Designing a minibinder against a VapC family toxin

Target, a type II toxin-antitoxin system VapC family toxin from Gammaproteobacteria: MILVDTSVWIDHLRYGDEFFQALLRENICIHPMVIGELACGNLHNRNQLIKLWNGLPSVVVASHEEVMIFLSRNNLAGKGIGYIDAHLLASAIIETDTLLWTVDKRLAEVADSFNLLYDLKYHYGT

Starting design, a minibinder of 89 residues: MELRARDPDEWARRGVAVEISEEEAARLEEEAEPVKFLRASEDLAFGLYRRRDGSYLVILRSGRRLFAVDGLSREQAREVFRRFVFGAR

Predicted complex (target, then binder):
């Protein structure tokens, strides 16, 4: 599955493109905290979007304690990622077949260091 | 059946994991489809594989040592990753 972060959702909601439609043919999932973060924004079809996101496959959510252990053991402080980003990484680690899709360079660098980064260059045509 | 410790040696003593050689790991990898590779730290890495019968195999590298956890369901494979990466020592 492909775990889609907030940055990718914002881009696709703004521009609605062929890549987003091609992505929906694949097994995408969403993190509950990403739904919450997007819901804090000024959403044009708010109820419809929240219903859509709640209908997508969700991932196992790590506990706050697990995320704090993760941050400490991997020295992730000061790498330019937020708490929700840490939750996304933690969920992608727990899930057996899940990679993270982000356009945030700092989160992408951290995800790549865990071999969790979804590589967009393999999606050149569909 | 919950995995409670992050110690590969304890898992081997409990019969959860089997310490394997590099040759055994290569043979197991030929018999299963790779699904995901995770680098949890400099000294800890995981390979997840799916066997032909639909069960999962985890090959774990801890330093120079290799361990196999075989015959896993999808939920059990999640617990392996969760315990080794996030579990308290």
């Amino acid at each position: 599955m492909i775990l889609v972060d907030t940055s990718v959702w914002i881009d696709h909601l703004r521009y609605g493109d062929e890549f987003f439609q091609a992505l929906l043919r694949e097994n995408i999932c969403i993190h509950p905290m990403v739904i919450g973060e997007l819901a804090c924004g000024n959403l044009h079809n708010r109820n419809q979007l929240i219903k859509l996101w709640n209908g997508l496959p969700s991932v196992v959510v790590a506990s706050h304690e697990e995320v704090m252990i993760f941050l400490s053991r991997n020295n992730l402080a000061g790498k330019g990622i937020g708490y929700i980003d840490a939750h996304l990484l933690a969920s992608a680690i727990i899930e057996t077949d899940t990679l993270l899709w982000t356009v945030d360079k700092r989160l992408a660098e951290v995800a790549d260091s865990f071999n969790l980064l979804y590589d967009l260059k393999y999606h050149y045509g569909t | 059946m919950e995995l409670r410790a992050r110690d590969p040696d304890e898992w081997a003593r409990r019969g959860v994991a089997v310490e394997i050689s590099e040759e055994e790991a290569a043979r197991l990898e030929e018999e299963a489809e790779p699904v995901k590779f995770l680098r949890a730290s400099e000294d800890l890495a995981f390979g997840l594989y799916r066997r032909r019968d639909g069960s999962y195999l985890v090959i774990l590298r801890s330093g120079r040592r290799l361990f196999a956890v075989d015959g896993l369901s999808r939920e059990q494979a999640r617990e392996v990753f969760r315990r080794f990466v996030f579990g308290a020592r």

The site centered on the target's helical residues Ile93 and Ile94, with Phe70, Phe114 and Leu116 adding hydrophobic surface. Its polar features included Glu66, Arg73 and the loop of Glu95, Thr96 and Asp97. The starting binder approached mainly through its first strand and third helix. All structures and binding outcomes described here were computed, not measured. Each mutant was made from the best design up to that point, called the incumbent, and compared with it.

1. Taken on its own, R39K appeared to be binding-neutral in the prediction. Arg39, on the binder's first strand, formed a backbone-to-backbone hydrogen bond with the target's Phe114, and Lys39 did the same. Such a bond does not directly involve the side chain, which probably explains why exchanging one long, positive residue for another mattered so little. The starting design remained the incumbent.

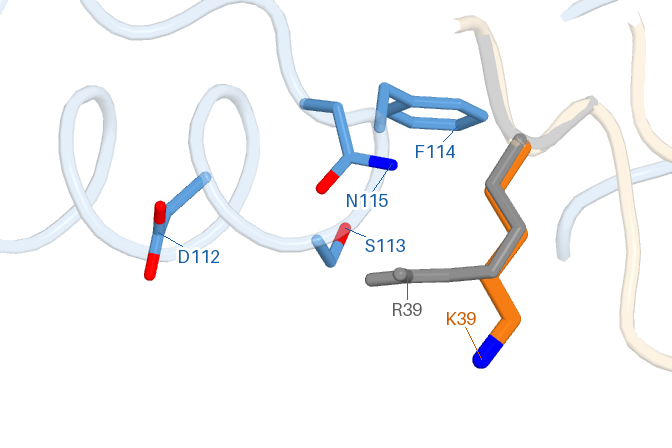
R39K beside target residues Asp112 to Asn115, with the old side chain in gray, the new one in orange and the target's residues in blue. The close-ups each come from a single predicted structure, whose polar contacts are dashed; the text follows the consensus of the predictions, so the two can differ.

2. With R6A/L38R, the modelled complex seemed more loosely bound. The binder's loop residue Arg6 had rested against the target's Arg73 despite their like charges, while Leu38, on the first strand, had packed against the target's Ile93, Phe114 and Leu116. The mutant could not be placed reliably, so its contacts were unknown. Putting a charge into that hydrophobic patch was a plausible cost, but its effect could not be separated from the shortening of Arg6. Neither mutation was kept.

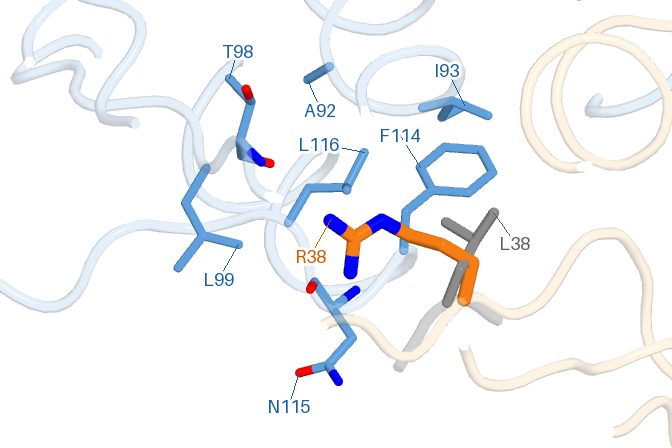
L38R among target residues including Ile93, Phe114 and Leu116, with the mutant laid onto the earlier design's pose.

3. In comparison to the incumbent, the binder carrying R39F/R74K showed a predicted loss of affinity. Arg39 had supplied the backbone bond to the target's Phe114. Arg74, on the third helix, had leaned on the target's Thr96 and formed a salt bridge with Asp97. No dependable pose emerged for the mutant. Lysine retains the charge but has less reach and fewer hydrogen-bond donors than arginine, and phenylalanine adds rigid bulk, so either change could have contributed. Both were dropped.

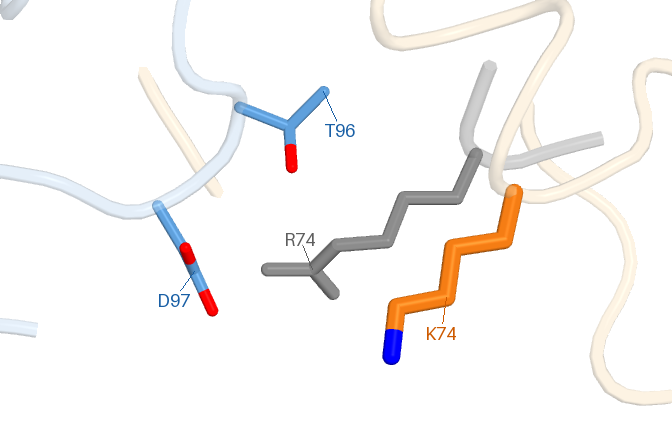
R74K near the target's Thr96 and Asp97, with the mutant superimposed on the earlier design's pose.

4. For K36R/R78L, the affinity prediction was a decline from the incumbent. Lys36, on the first strand, had hydrogen-bonded to the backbone of the target's Ala92 and Glu95 and lain against Thr96. Arg78, on the third helix, had contacted the target's Val60 and Ile94 and paired with Glu95. The mutant's position on the target was uncertain. Arginine's broad tip may have fitted poorly where lysine's compact amine sat, and leucine could offer Glu95 no polar partner. The pair was discarded.

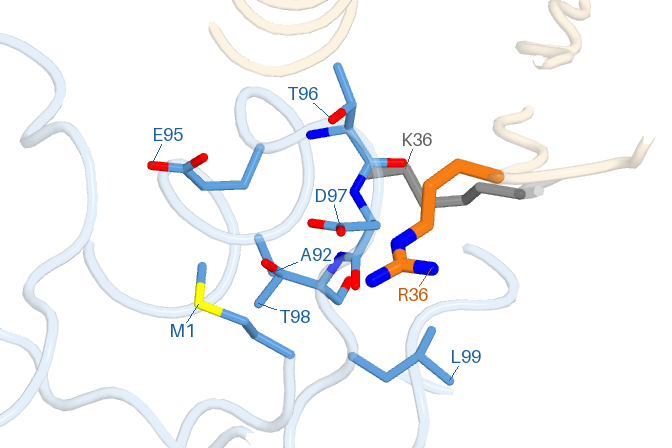
K36R near target residues including Ala92, Glu95 and Thr96, with the mutant laid onto the earlier design's pose.

5. Carrying L48V/F86L, the binder was predicted to bind the target more readily. On the second strand, Leu48 had packed against the target's Thr96, which the shorter Val48 only grazed. On the third helix, Leu86 retained the contacts of Phe86 with the target's Glu66, Phe70, Ala90 and Ile94 but gave up Ile93. The binder's Phe81 also came to rest on Ile94. Smaller hydrophobic side chains may have let the helix settle more comfortably, though neither mutation was tested alone. This mutant became the incumbent.

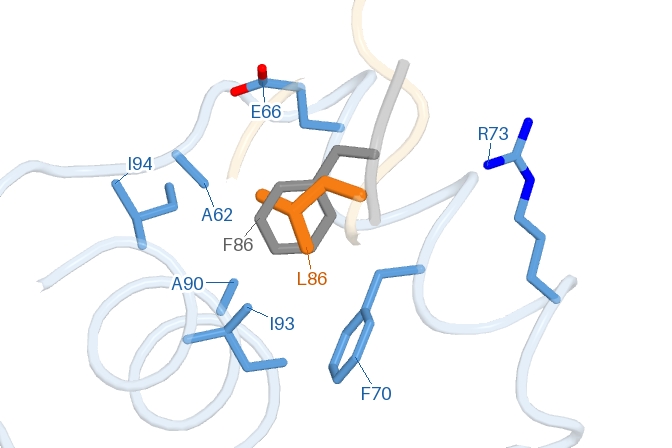
F86L among target residues including Glu66, Phe70, Ala90, Ile93 and Ile94.

6. Taken together, R74K/R82V appeared to disfavor binding strongly in the prediction. Both positions lay on the third helix. In the incumbent, Arg74 formed a salt bridge with the target's Glu95, while Arg82 lay across Glu66 and Ile94 and formed a salt bridge with Glu66. The mutant yielded no trustworthy pose. Valine has neither the charge nor the length for that double role, and it is less suited to helices. However, R74K had now featured in two losing pairs and could share the blame. Both arginines stayed.

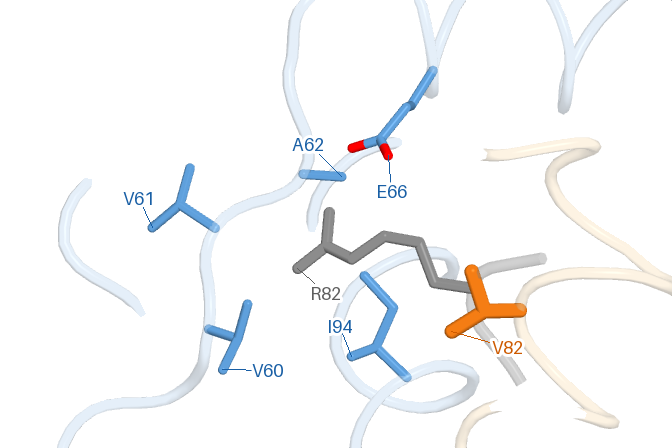
R82V near target residues including Val60, Glu66 and Ile94.

7. With L38I/A40D, the modelled complex seemed much more loosely bound. On the first strand, Leu38 had covered the target's Ile93, Phe114 and Leu116, and Ala40 had just brushed Asn74 and Phe114. The mutant could not be positioned with confidence. Isoleucine branches closer to the backbone than leucine and may have filled the patch poorly, while aspartate would have brought a charge beside an aromatic ring. Their separate effects were unknown, and neither was retained.

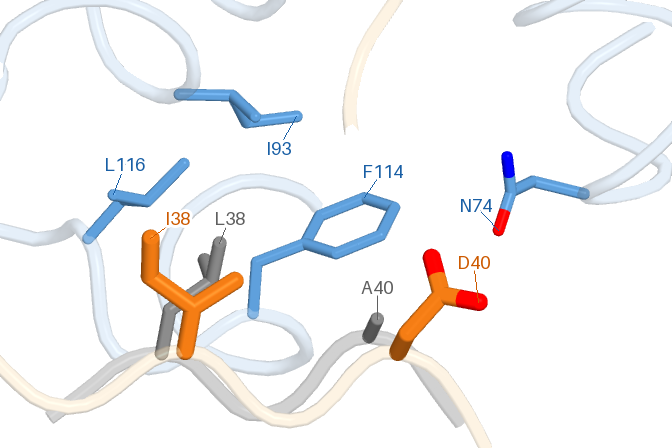
L38I and A40D near the target's Asn74, Ile93, Phe114 and Leu116, with the mutant superimposed on the earlier design's pose.

8. Relative to the incumbent, the binder carrying R78N showed a predicted gain in affinity. Arg78 had reached the target's Val60 and Ile94 and formed a salt bridge with Glu95. Asn78 lost Val60 and the salt bridge but stayed against Ile94 and hydrogen-bonded to Glu95 and Thr96, with the backbones of both chains taking part. The binder's Lys36 also gained contact with the target's Leu99, and Ala77 with Thr96. A short amide, able to both donate and accept hydrogen bonds, apparently suited this loop better than a long cation. Leucine, tried earlier in a pair, lacks that ability. R78N was carried forward.

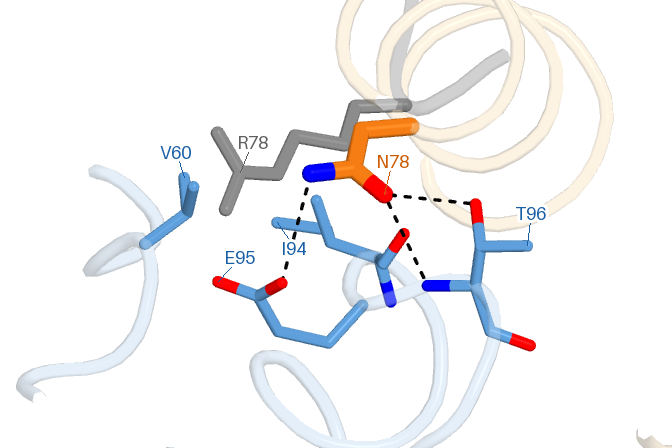
R78N beside the target's Val60, Ile94, Glu95 and Thr96.

9. For R39V/A88E, predicted affinity fell below the incumbent's. Val39 preserved the backbone bond and packing with the target's Phe114, but lost a hydrogen bond that Arg39 now made to the backbone of Ser113. In a binder loop, Ala88 had skimmed the target's Ile69, and Glu88 skimmed both Ile69 and Glu65. The lost bond or repulsion between the glutamates might have accounted for the decline. The incumbent stood.

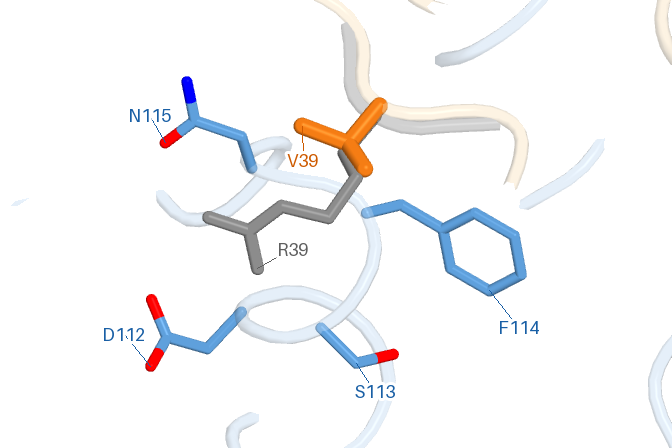
R39V alongside the target's Asp112, Ser113, Phe114 and Asn115.

10. Bearing R6L/L86M, the binder was expected to bind the target far less readily. Arg6 had sat near the target's Arg73, and Leu86 had packed against Glu66, Phe70, Ala90 and Ile94. There was no reliable pose from which to read new contacts. Flexible methionine may have filled the space less well than leucine. Removing the like charge at position 6 looked helpful on paper, yet both mutants that did so lost, each with a second change. Arg6 and Leu86 remained.

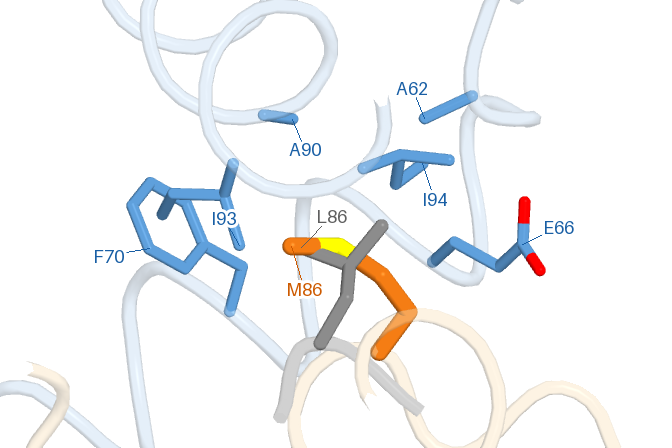
L86M among target residues including Glu66, Phe70, Ala90 and Ile94.

11. As a pair, F37E/F81Q appeared to disfavor binding in the model. On the first strand, Glu37 kept the bond that the backbone of Phe37 had made to the target's Asn115. On the third helix, Phe81 had packed against the target's Ile93, Ile94 and Thr96, whereas Gln81 only hydrogen-bonded to Thr96. The backbone of the binder's Val85 gained a bond to the target's Arg73, but the Lys36 contact with Leu99, the Ala77 contact with Thr96 and the Asn78 bond to Glu95 disappeared. Those losses may have outweighed the new bonds. The pair was not adopted.

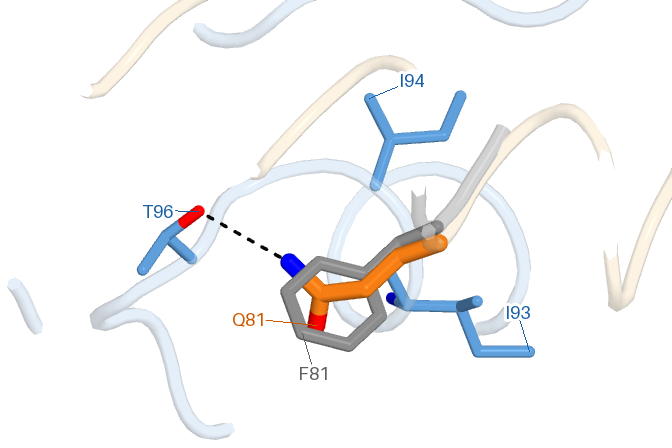
F81Q beside the target's Ile93, Ile94 and Thr96.

12. With F81Q/G87S, the modelled complex seemed more tightly bound. Gln81 made only glancing contact with the target's Ile93, Ile94 and Thr96, where Phe81 had packed. In the loop after the third helix, Ser87 kept the backbone bond of Gly87 to the target's Arg73. Elsewhere, the binder's Arg6 settled against Arg73, and Val35 and Val48 against Thr96, while Lys36 left Leu99. Serine may have stiffened the loop, but the contacts gave no clear explanation. F81Q had now appeared in both a loss and a gain, so the aromatic ring was evidently dispensable in some settings. Both mutations entered the incumbent.

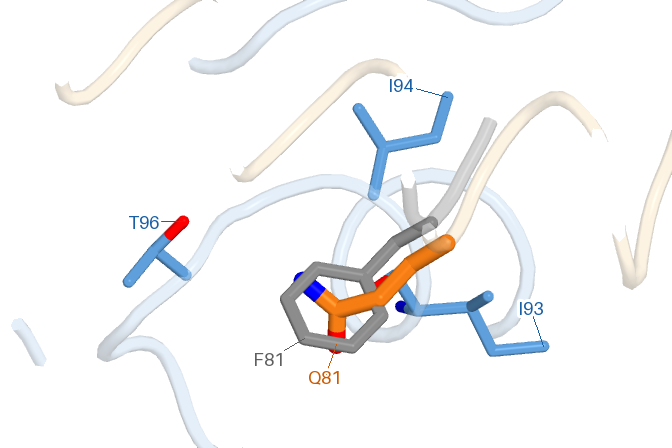
F81Q with the target's Ile93, Ile94 and Thr96.

13. Compared with the incumbent, the binder carrying F37E/L38Y showed a gain in predicted affinity. Phe37 had packed against the target's Asn115 and bonded to it through the backbone, while Glu37 lay only lightly against Phe114 and Asn115. Leu38 had by then been contacting just Ile93 and Leu116, and Tyr38 reached Phe114 as well. The binder also gained contacts from Lys36 to Leu99 and Phe46 to Ile93, and a backbone bond from Arg74 to Thr96. It lost the Arg39 bond to Ser113 and the packing of Val48 on Thr96 and Leu86 on Ala90. A broad ring plausibly covered the hydrophobic patch better, although L38Y was never isolated. Both mutations were carried forward.

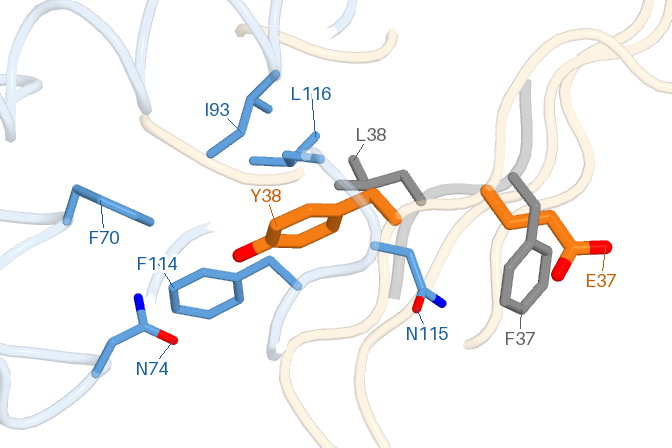
L38Y and F37E near target residues including Ile93, Phe114, Asn115 and Leu116.

14. For L44E, the affinity prediction was a steep decline from the incumbent. Leu44, on the second strand, had no consistent contact with the target, and Glu44 came only marginally into contact with Arg73, forming no salt bridge despite the opposite charges. The binder's Gln81 gained packing against the target's Ile94, while Thr96 lost its backbone bond from Arg74 and its contact with Ala77. These modest shifts did not readily explain so large a drop. Leu44 was retained.

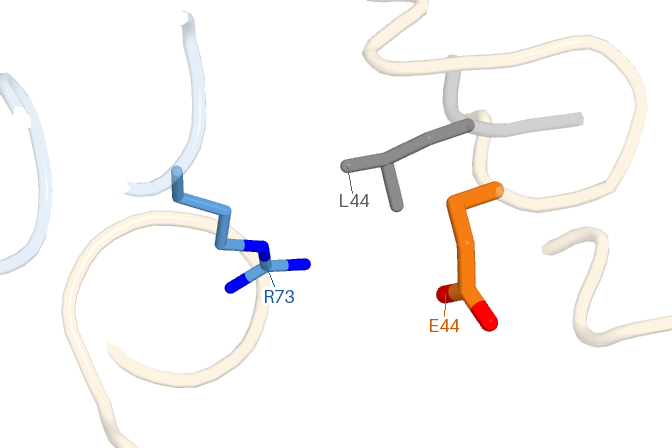
L44E near the target's Arg73.

15. Carrying R39V/L44E, the binder was predicted to bind the target about as before. Val39 maintained the backbone bond of Arg39 to the target's Phe114, and Glu44 again only brushed Arg73, where Leu44 had made no lasting contact. The contacts did not reveal why the large penalty of L44E vanished alongside R39V, so that penalty could not be treated as a general rule. The incumbent was unchanged.

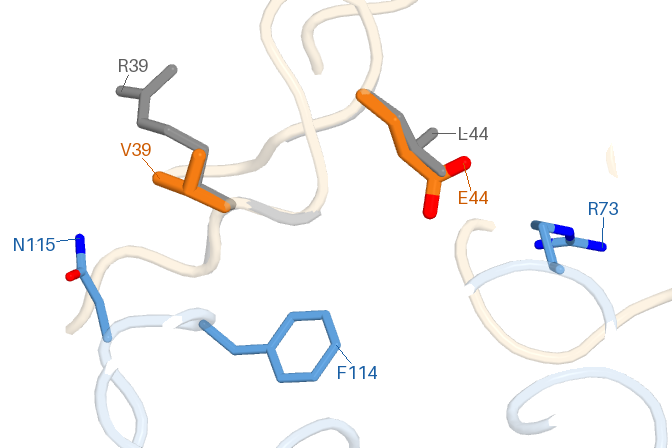
R39V and L44E with the target's Arg73, Phe114 and Asn115.

16. Taken on its own, R39V appeared to be binding-neutral in the model. Valine, like arginine and lysine, supported the backbone bond to the target's Phe114. This suggested that the position mattered chiefly for its main chain. It also pointed toward A88E in the decline of mutant 9, although the incumbent had changed since then. Arg39 was kept.

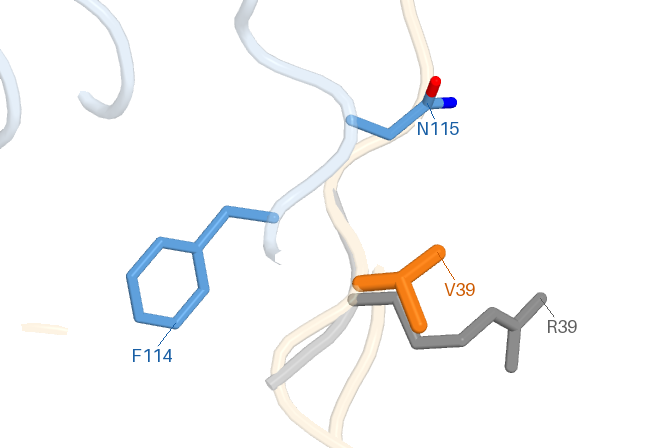
R39V beside the target's Phe114 and Asn115.

The best design overall was mutant 13, which carried F37E/L38Y/L48V/R78N/F81Q/F86L/G87S. Its interface was modelled with confidence, and it was predicted to bind far better than the starting design.

Final design: MELRARDPDEWARRGVAVEISEEEAARLEEEAEPVKEYRASEDLAFGVYRRRDGSYLVILRSGRRLFAVDGLSREQANEVQRRFVLSAR

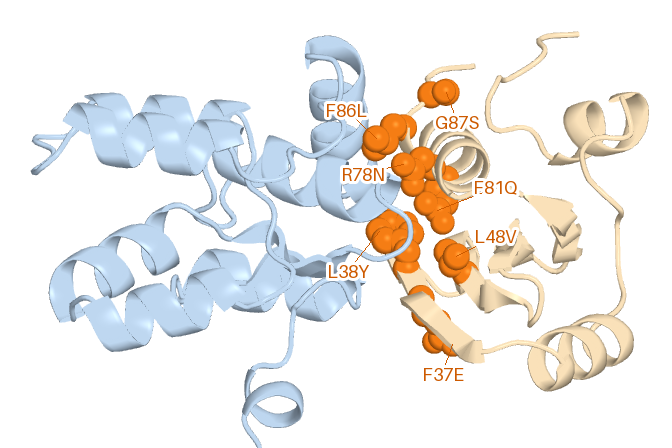
The whole final complex, with the target in pale blue, the binder in pale orange and the side chains that differ from the start as orange spheres.

For this target, the predictions favored hydrophobic cover at the center of the site. The binder's Tyr38 spanned the target's Ile93, Phe114 and Leu116, Phe46 and Val85 met Ile93, and Leu86 lay against Phe70 and Ile94. Around the target's Glu95 to Asp97 loop, they favored hydrogen-bonding side chains, most clearly the short amide of Asn78, the only improvement isolated by a single mutation. The binder's Gln81 bonded to Thr96 and the Ile94 backbone in the final model, and Lys36 to the backbone of Ala92, Ile93 and Glu95. Long positive side chains suited the acidic edges, with the binder's Arg74 pairing with Glu95 and Asp97, and Arg82 with Glu66. Positions 39 and 87 contributed backbone bonds to the target's Phe114 and Arg73, and position 39 tolerated lysine or valine.

The predictions argued against arginine or isoleucine at binder position 38, aspartate at 40, methionine at 86, glutamate at 88, and replacing Arg6, Lys36, Arg74 or Arg82, though all of that evidence came from paired mutations. Glutamate at 44 was costly alone and offered no predicted benefit in combination.